# Antibody Fv on the peptidase: two helices and an acidic loop

The binder covers a face of the peptidase built from two helices and the loops beside them. One helix ends in polar residues and runs into a loop with two neighbouring aspartates. The other offers a strip of small alanines, with an arginine towards one end and an aspartate and a serine towards the other.

Target (peptidase): MIKSFGHRALKRLYEQDDGSRLPQDMVPRIAAILAALDSAGSPQDLDRPSLRLHPLKGKRQGKWAVTVRANWRITFSMSDGNAFDVDFEDYH

Starting binder (antibody Fv, VH then VL): VH: EVQLVESGGGLVQPGGSLRLSCAASGFTFDVYSDHWVRQAPGKGLEWVGALRSSGAIYYNSNLKSRFTISRDTSKNTVYLQMNSLRAEDTAVYYCARSDATGGVNRLEYWGQGTLVTVSS VL: DIQMTQSPSSLSASVGDRVTITCRASESILIVLSWYQQKPGKAPKLLIYNAKRLQSGVPSRFSGSGSGTDFTLTISSLQPEDFATYYCKQTYSNIRTFGQGTKVEIK

Co-folded model of the target and the binder:
């Protein structure tokens, strides 16, 4: 289950099926990543080549990232089969 | 109880048009997507298109030019307008609804279908 | 469009048999795949969503597995009511696609 979001547009997509506030060419992949997070028991369930799952370091230690496209990432933490602080970031 | 009921099927000549309706009742969730799925006699399922909760509409690439999906929320009804009908459009047409809350991708509610026959 | 290929197209089995049906996607769909059962003259019924999640009210003898491009539906001990046609469907793309179906028949 996804329990919390750091990004209002992700929350809108997940809760209301409304991707209008996200880059439209990325919406299908973002929705698929959210579905995978919702079904995941651990971060390793997202360990697929195209996602480039990796842990974050430093101040963000304990969080994970997957690649949506180019510099865009979805970041999250997980505890007891639930995802928290799910966020959508551009690493420019 | 939740219910989806298709109507508007029947016999039509090639080149003709039909509008199918799918009336929904008894649903308690307010975030949903509606889909049309068809099945030619003796054949498999073919997705026709969907109307998302946001209002976005997507179509089967091969049907896009001839078929239009719309919704009348005041009547809790979704429509499939089919134009320039061909013999290969002969099928049972189902409507289906997905509860779109929580990010799940599934068609959990189905109508019983309405038969469209395109024949001279 | 993402093509879904099911195997086998049909099979014959006896009550009590373990049945396995596969579905292959033409490109990765992560886990966004569902399985449906359809009996003659009836609407399809959802069995499995997100590759492995059992829909409420579906018997535990049904299970799903896989991710990426290769997915499997398993019936651990076939029952008389399980003789039907089974379809996979991807929801990764905005343009959904079904597999061609697998008919499970009495041997």
């Amino acid at each position: 289950m996804i329990k919390s979001f750091g990004h209002r547009a992700l929350k809108r997509l997940y809760e209301q099926d409304d991707g209008s506030r996200l880059p439209q060419d990325m919406v299908p992949r973002i929705a698929a990543i959210l579905a995978a997070l919702d079904s995941a028991g651990s971060p390793q369930d997202l360990d697929r080549p195209s996602l480039r799952l990796h842990p974050l370091k430093g101040k963000r230690q304990g969080k994970w990232a997957v690649t949506v496209r180019a510099n865009w990432r979805i970041t999250f933490s997980m505890s007891d089969g639930n995802a928290f602080d799910v966020d959508f970031e551009d690493y420019h | 109880e939740v219910q989806l009921v298709e109507s508007g099927g029947g016999l039509v000549q090639p080149g003709g048009s039909l509008r199918l309706s799918c009336a929904a009742s008894g649903f308690t969730f307010d975030v949903y997507s509606d889909h049309w799925v068809r099945q030619a006699p003796g054949k498999g399922l073919e997705w026709v298109g969907a109307l998302r909760s946001s209002g976005a509409i997507y179509y089967n690439s091969n049907l896009k030019s001839r078929f239009t999906i719309s919704r009348d929320t005041s009547k809790n009804t979704v429509y499939l307008q089919m134009n320039s009908l061909r013999a290969e459009d002969t099928a049972v047409y189902y409507c289906a609804r997905s509860d779109a809350t929580g990010g799940v991708n599934r068609l959990e509610y189905w109508g019983q279908g309405t038969l469209v026959t395109v024949s001279s | 469009d993402i093509q879904m290929t099911q195997s086998p197209s049909s099979l014959s089995a006896s009550v009590g048999d373990r049945v396995t049906i596969t579905c292959r996607a033409s490109e990765s769909i992560l886990i966004v795949l569902s399985w449906y059962q359809q009996k003659p003259g009836k609407a399809p019924k959802l069995l499995i969503y997100n590759a492995k999640r059992l829909q409420s009210g579906v018997p535990s003898r049904f299970s799903g597995s896989g991710s990426g491009t290769d997915f499997t539906l398993t019936i651990s001990s076939l029952q008389p009511e399980d003789f039907a046609t089974y379809y996979c469907k991807q929801t990764y793309s905005n343009i959904r696609t079904f597999g061609q179906g697998t008919k499970v028949e009495i041997k």

HC and LC mark the binder's heavy and light chains, each numbered sequentially from its first residue. Structures and outcomes here are all computed, and no experiment has checked them.

On the target, the first helix contributes Leu13 to Gln16, and the acidic loop holds Asp17 and Asp18. The alanine strip includes Ala32, Ala35 and Ala36, with Asp38 and Ser39 beyond it. In the starting model, the heavy chain sits mostly over the first helix and the loop, and the light chain over the alanines.

## CDR-H3 over Tyr14, with its neighbours

HC S33N/HC G103W, binder against the target: a large predicted regression from the current lead, which here is the starting design. HC Gly103 makes a backbone-to-backbone hydrogen bond with target Tyr14, while HC Ser33 only grazes Asp17. The model places neither new side chain reliably. Tryptophan's bulk may not fit where glycine had no side chain at all, but the paired edits cannot be separated.

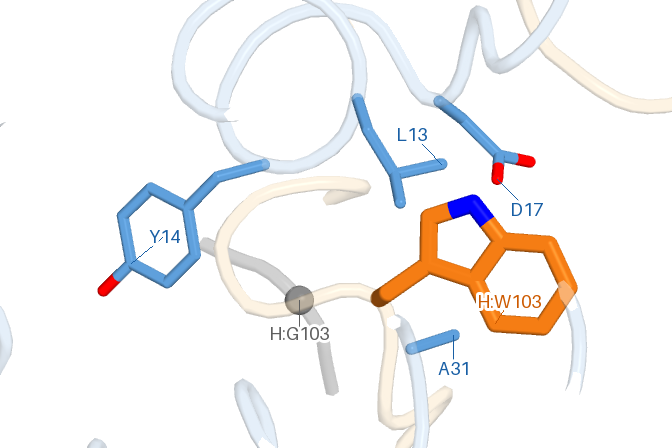
Close-up of HC G103W with target Leu13, Tyr14, Asp17 and Ala31; the old side chain is gray, the new one orange and the target's residues blue. Throughout, dashed lines are the polar contacts of just the one model drawn; the text counts only contacts that most of the models share.

With HC G102V/LC N94G, the binder is predicted to hold the target much less firmly. HC Gly102 also pairs backbone to backbone with Tyr14, and LC Asn94 lightly touches Pro28. Neither replacement has a dependable position in the model. A side chain at HC 102 may crowd this close backbone contact.

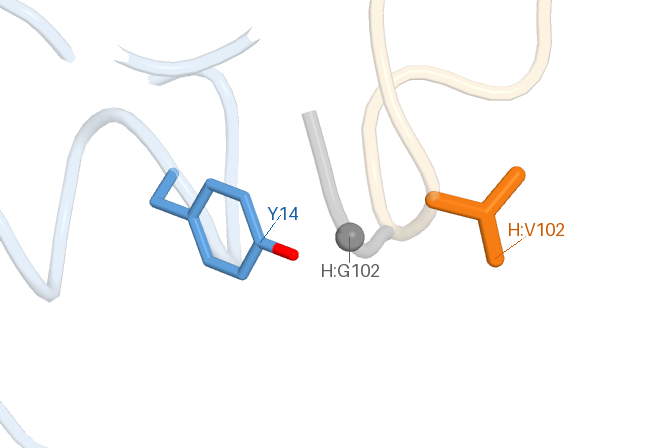
Close-up of HC G102V with target Tyr14.

The thing to know about HC T101M/LC V32T is that it is predicted to weaken the interaction with the target greatly. HC Thr101 has slight contact with Tyr14 and Glu15, and LC Val32 packs against Ala32. Where the new residues would sit is uncertain. One plausible reason is that threonine is more polar than valine and so suits the alanine less well.

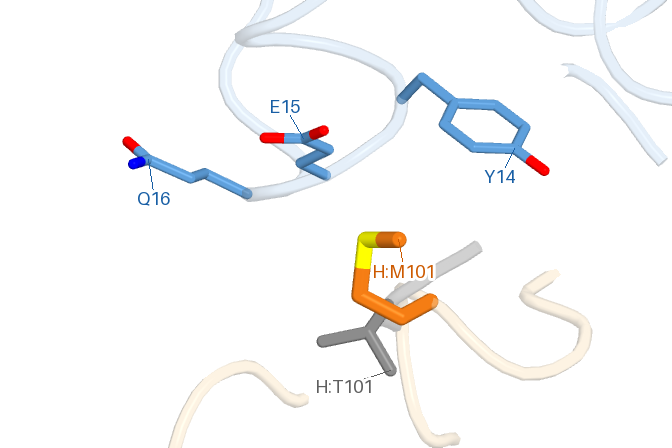
Close-up of HC T101M, laid onto the earlier design's pose, with target Tyr14, Glu15 and Gln16.

Relative to the current lead, HC A100G/HC V104P probably binds far worse, by the model's estimate. HC Ala100 rests on Asp17, and HC Val104 comes only marginally near Asp38. The model cannot settle either new residue. Glycine removes the methyl group that made the first contact, which may contribute.

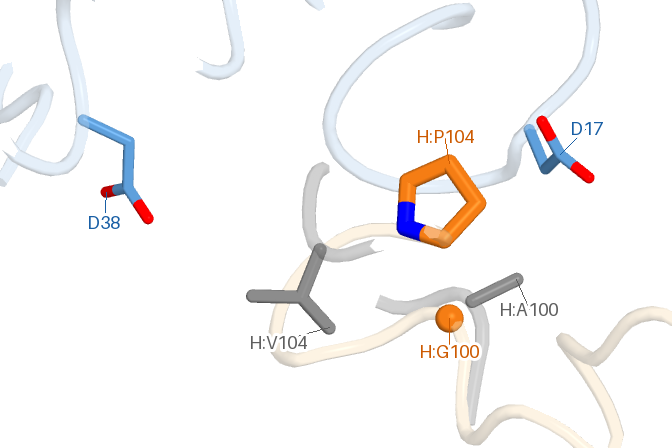
Close-up of HC A100G and HC V104P with target Asp17 and Asp38.

HC G102W/LC I31Q, binder against the target: again a large predicted regression from the current lead. HC Gly102 has its backbone bond to Tyr14, and LC Ile31 packs on Ala36. Both replacements are poorly placed in the model. Tryptophan is bulky where glycine was bare, and glutamine puts a polar group against an alanine, so either could be at fault.

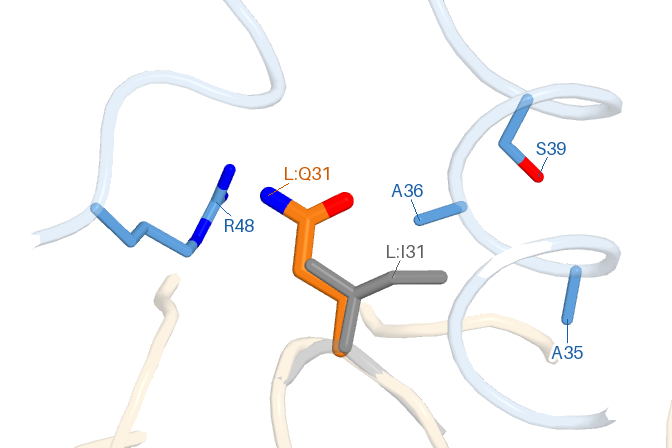
Close-up of LC I31Q, laid onto the earlier design's pose, with target Ala35, Ala36, Ser39 and Arg48.

## CDR-H2 beside Asp17 and Asp18

With HC S53R/HC S54G, the binder is predicted to hold the target less firmly, by a plain margin. HC Ser53 skims Gln16 and Asp17, and HC Ser54 packs on Asp18. Arginine's positive charge might look attractive beside aspartates, yet the model gives it no settled position. Glycine, meanwhile, lacks the side chain that covered Asp18, a possible cost.

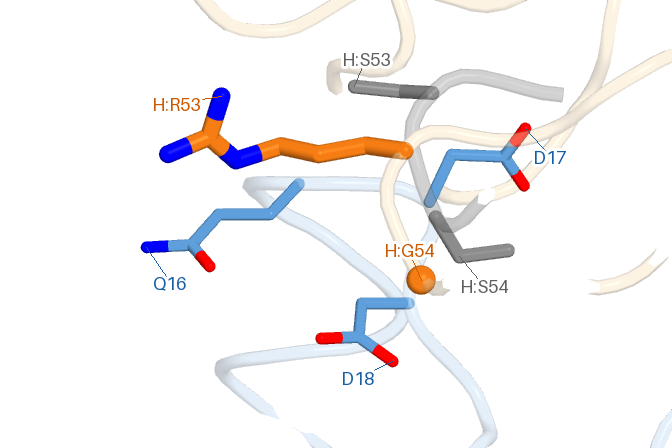
Close-up of HC S53R and HC S54G with target Gln16, Asp17 and Asp18.

The thing to know about HC S54N/LC Y92E is that it is predicted to weaken the interaction with the target greatly. HC Ser54 packs on Asp18, and LC Tyr92 packs on Ala32. Neither new side chain is modelled with confidence. Glutamate swaps an aromatic ring for a charge beside a nonpolar alanine, which probably suits that spot poorly.

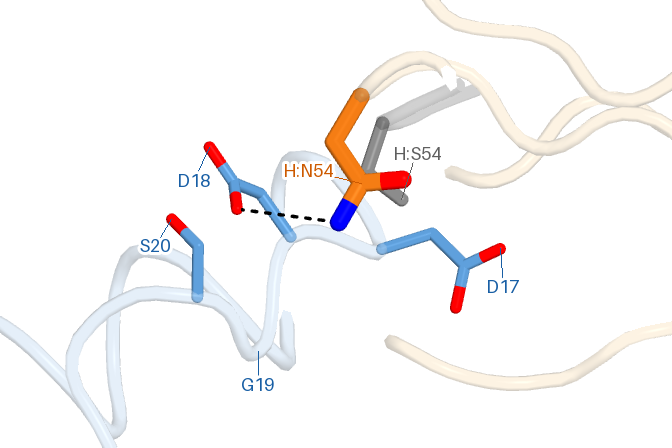
Close-up of HC S54N with target Asp17, Asp18, Gly19 and Ser20.

## CDR-H1, CDR-H2 and the light-chain edge

Relative to the current lead, HC V31H/HC V104H probably binds better, the model suggests, and both edits are carried forward. HC His31 still packs on Gln16, as valine did, while HC His104 has no steady contact with the target. Elsewhere, the side chain of HC Ser53 now hydrogen-bonds to the backbone of Gln16, that of HC Thr101 does the same with Glu15, and HC Ala100 packs on Gln16. Histidine's polarity may suit glutamine better than valine's, though the pair was only tried together.

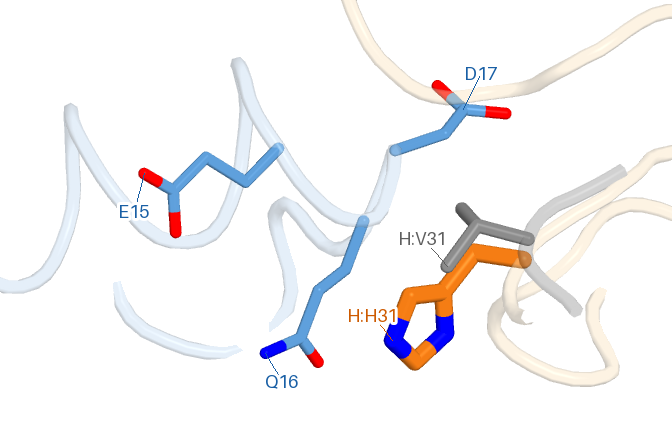
Close-up of HC V31H with target Glu15, Gln16 and Asp17.

HC S53A/HC S54T, binder against the target: a large predicted regression from the current lead. HC Ser53 hydrogen-bonds through its side chain to the Gln16 backbone, and HC Ser54 packs on Asp18. The replacements have no reliable placement. Alanine has no hydroxyl with which to keep the first bond, a likely part of the loss.

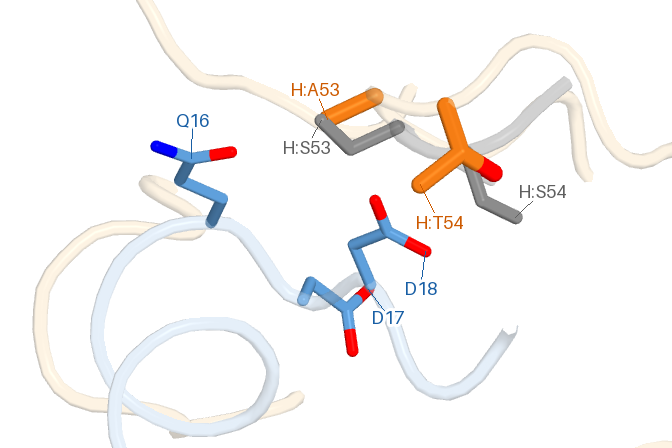
Close-up of HC S53A and HC S54T with target Gln16, Asp17 and Asp18.

With LC K52N/LC N94L, the binder is predicted to hold the target much less firmly. LC Lys52 makes only light contact with Ser39 and Asp45, and LC Asn94 with Pro28; both new residues lack lasting contact. Losing lysine's positive charge near Asp45 may matter, but such faint contacts do not really explain so large an effect.

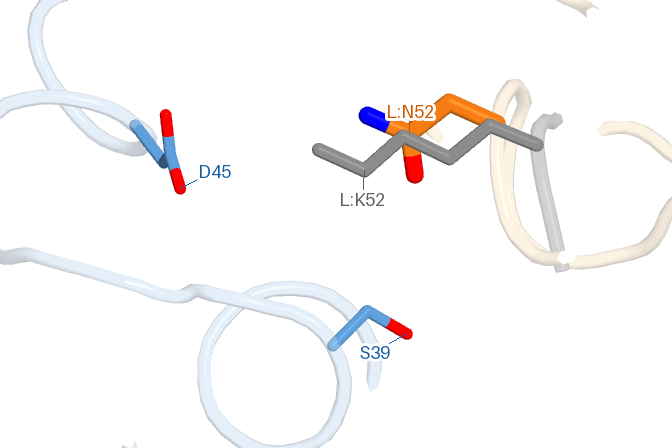
Close-up of LC K52N with target Ser39 and Asp45.

The thing to know about HC H31Y/HC S54G is that it is predicted to weaken the interaction with the target greatly. HC Tyr31 still packs on Gln16, as histidine does. HC Gly54, however, only brushes Gln16, Asp17 and Asp18, where serine packed on Asp18. The missing side chain is a reasonable suspect, although tyrosine's larger size may also count.

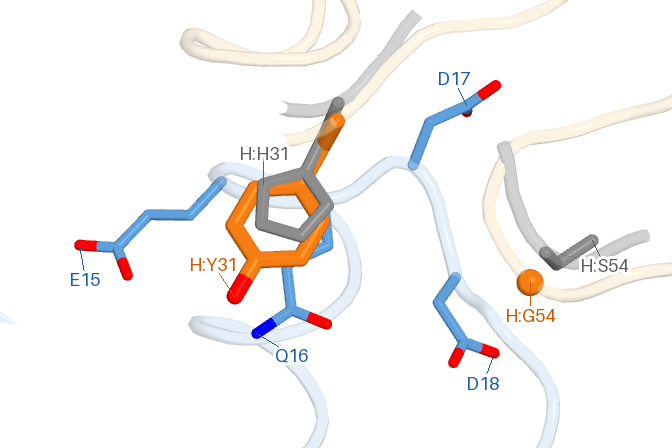
Close-up of HC H31Y and HC S54G with target Glu15, Gln16, Asp17 and Asp18.

## CDR-L3 at Arg29 and Ala32, with CDR-H1 and CDR-H3

Relative to the current lead, HC A100I/LC Y92L probably binds far worse, as modelled. HC Ala100 packs on Gln16, and LC Tyr92 packs on Arg29 and Ala32. The model is unsure of both new side chains. Leucine is greasy but not aromatic, and isoleucine is much larger than alanine; either change could be responsible.

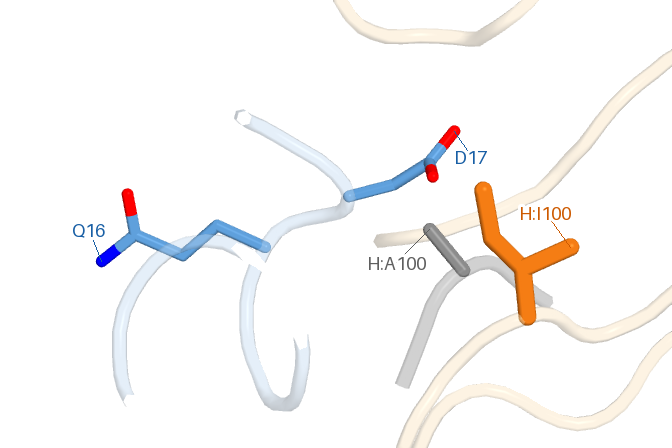
Close-up of HC A100I with target Gln16 and Asp17.

HC H31L/LC Y92S, binder against the target: a large predicted regression from the current lead. The residues replaced are HC His31, packed on Gln16, and LC Tyr92, packed on Arg29 and Ala32. Neither successor is confidently positioned. Serine is too small to replace the surface of an aromatic ring, which may account for some of the loss.

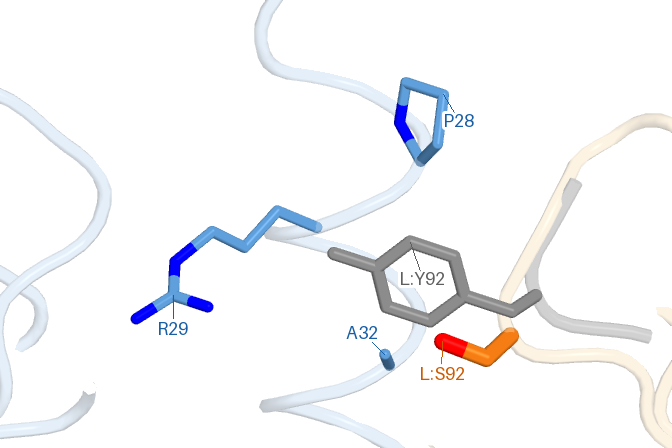
Close-up of LC Y92S with target Pro28, Arg29 and Ala32.

With HC G103P/LC Y92F, the binder is predicted to hold the target more firmly, and both edits join the current lead. LC Phe92 packs on Arg29 and Ala32 just as tyrosine did. HC Pro103 packs on Asp38 in place of glycine's backbone bond to Tyr14. The side chain of HC Ser33 gains a hydrogen bond to Asp17, and that of HC His104 gains one to the Leu13 backbone. Phenylalanine keeps the aromatic ring, which may be what this spot needs, but the gain cannot be divided between the edits.

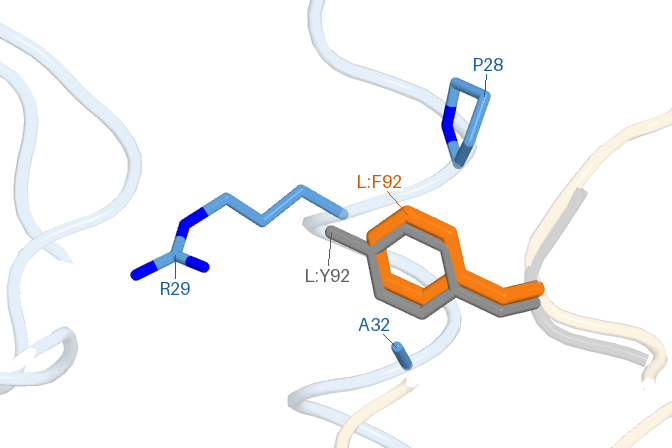
Close-up of LC Y92F with target Pro28, Arg29 and Ala32.

The thing to know about HC P103L/LC N94Y is that it is predicted to weaken the interaction with the target greatly, despite adding contact. HC Leu103 leaves Asp38 and packs on Leu13, Tyr14, Ala31, Leu34 and Ala35, while LC Tyr94 packs on Val27 and Pro28. In exchange, HC Ser33 loses its bond to Asp17, HC Thr101 its bond to the Glu15 backbone, and HC Ser54 its packing on Asp18. The new nonpolar contact may not repay those lost polar ones.

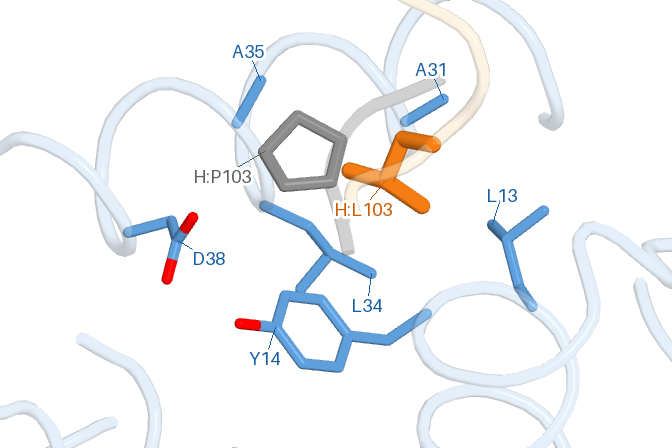
Close-up of HC P103L with target Leu13, Tyr14, Ala31, Leu34, Ala35 and Asp38.

## CDR-H2 and CDR-H3, with CDR-L1 and CDR-L2

Relative to the current lead, HC S54G/HC P103A probably binds far worse, according to the model. HC Gly54 just skims Gln16, Asp17 and Asp18, and HC Ala103 has only a trace of proline's contact with Asp38. HC Arg52, HC Ser53 and HC Ala100 all gain packing on Asp17, without rescuing the prediction. Both new side chains are smaller, so lost surface is a plausible cause.

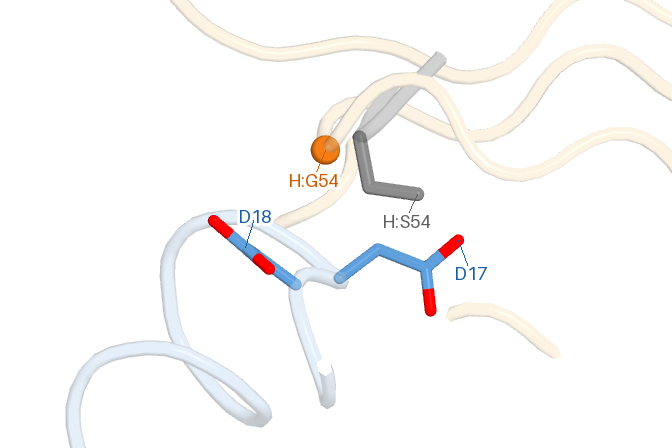
Close-up of HC S54G with target Asp17 and Asp18.

HC T101A/LC N50P, binder against the target: a large predicted regression from the current lead. HC Thr101 hydrogen-bonds through its side chain to the Glu15 backbone, and LC Asn50 hydrogen-bonds to Ser39. The positions of the replacements are unclear. Neither alanine nor proline has a polar side chain to restore such bonds, which probably hurts.

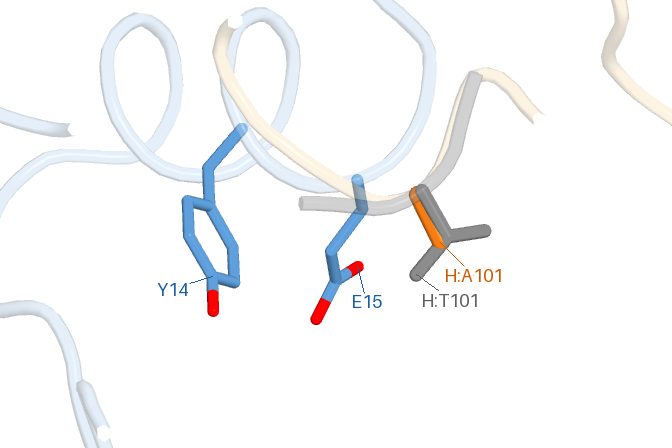
Close-up of HC T101A with target Tyr14 and Glu15.

With HC S54D/LC L30I, the binder is predicted to hold the target much less firmly. HC Asp54 still packs on Asp18 and adds a hydrogen bond to the Gly19 backbone, but it brings a negative charge close to another. LC Ile30 packs on Leu51 rather than Ala32. HC Ser53 gains packing on Asp17, while HC Thr101 and HC His104 lose their bonds to the backbones of Glu15 and Leu13. Charge repulsion is a likely contributor.

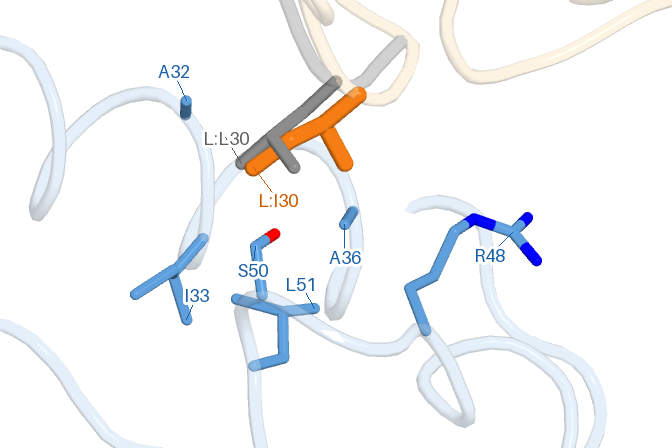
Close-up of LC L30I with target Ala32, Ile33, Ala36, Arg48, Ser50 and Leu51.

## The resulting interface

The best design overall carries HC V31H/HC G103P/HC V104H/LC Y92F. It is predicted to bind far better than the starting design, with moderate confidence in the modelled interface.

Final binder: VH: EVQLVESGGGLVQPGGSLRLSCAASGFTFDHYSDHWVRQAPGKGLEWVGALRSSGAIYYNSNLKSRFTISRDTSKNTVYLQMNSLRAEDTAVYYCARSDATGPHNRLEYWGQGTLVTVSS VL: DIQMTQSPSSLSASVGDRVTITCRASESILIVLSWYQQKPGKAPKLLIYNAKRLQSGVPSRFSGSGSGTDFTLTISSLQPEDFATYYCKQTFSNIRTFGQGTKVEIK

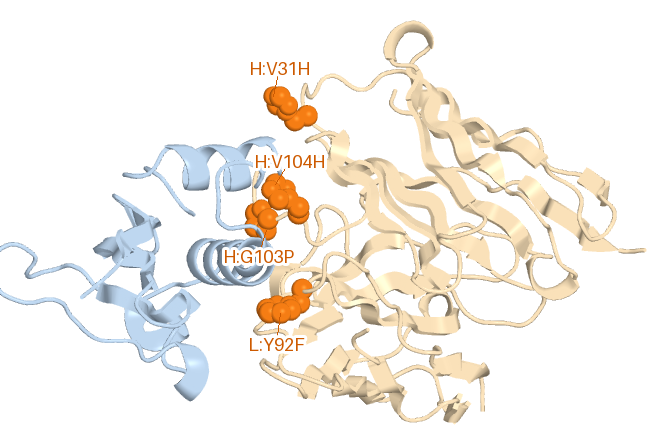
The whole final complex, with the target pale blue, the binder pale orange and the side chains that differ from the start shown as orange spheres.

## What this target wants from a binder

Over the acidic loop and the end of the first helix, the predictions favor small, polar side chains on the heavy chain. Serines at HC 33, 53 and 54 and threonine at HC 101 serve this role, beside a salt bridge from HC Arg52 to Asp17. Every change tried at these serines and the threonine came in a losing pair. At HC 54, the predictions disfavor glycine, asparagine, threonine and aspartate alike, though never in isolation. Histidine is the favored choice at HC 31.

In CDR-H3, the predictions favor keeping glycine at HC 102, where both valine and tryptophan lost, and alanine at HC 100. Proline is favored at HC 103 over large or greasy replacements, and histidine at HC 104.

Against the alanine strip, the light chain is best served by nonpolar residues at LC 30, 31 and 32 and an aromatic ring at LC 92, where glutamate, leucine and serine all lost. Further along, LC Asn50 and LC Arg53 offer polar and positive partners to Ser39 and Asp38. LC Asn94 is also best left alone, though its faint contact does not show why.

What to avoid is bulk against the Tyr14 backbone, extra negative charge near Asp18, and nonpolar contact bought with lost hydrogen bonds. Because the edits came in pairs, each of these lessons is a leaning of the model, not an isolated effect.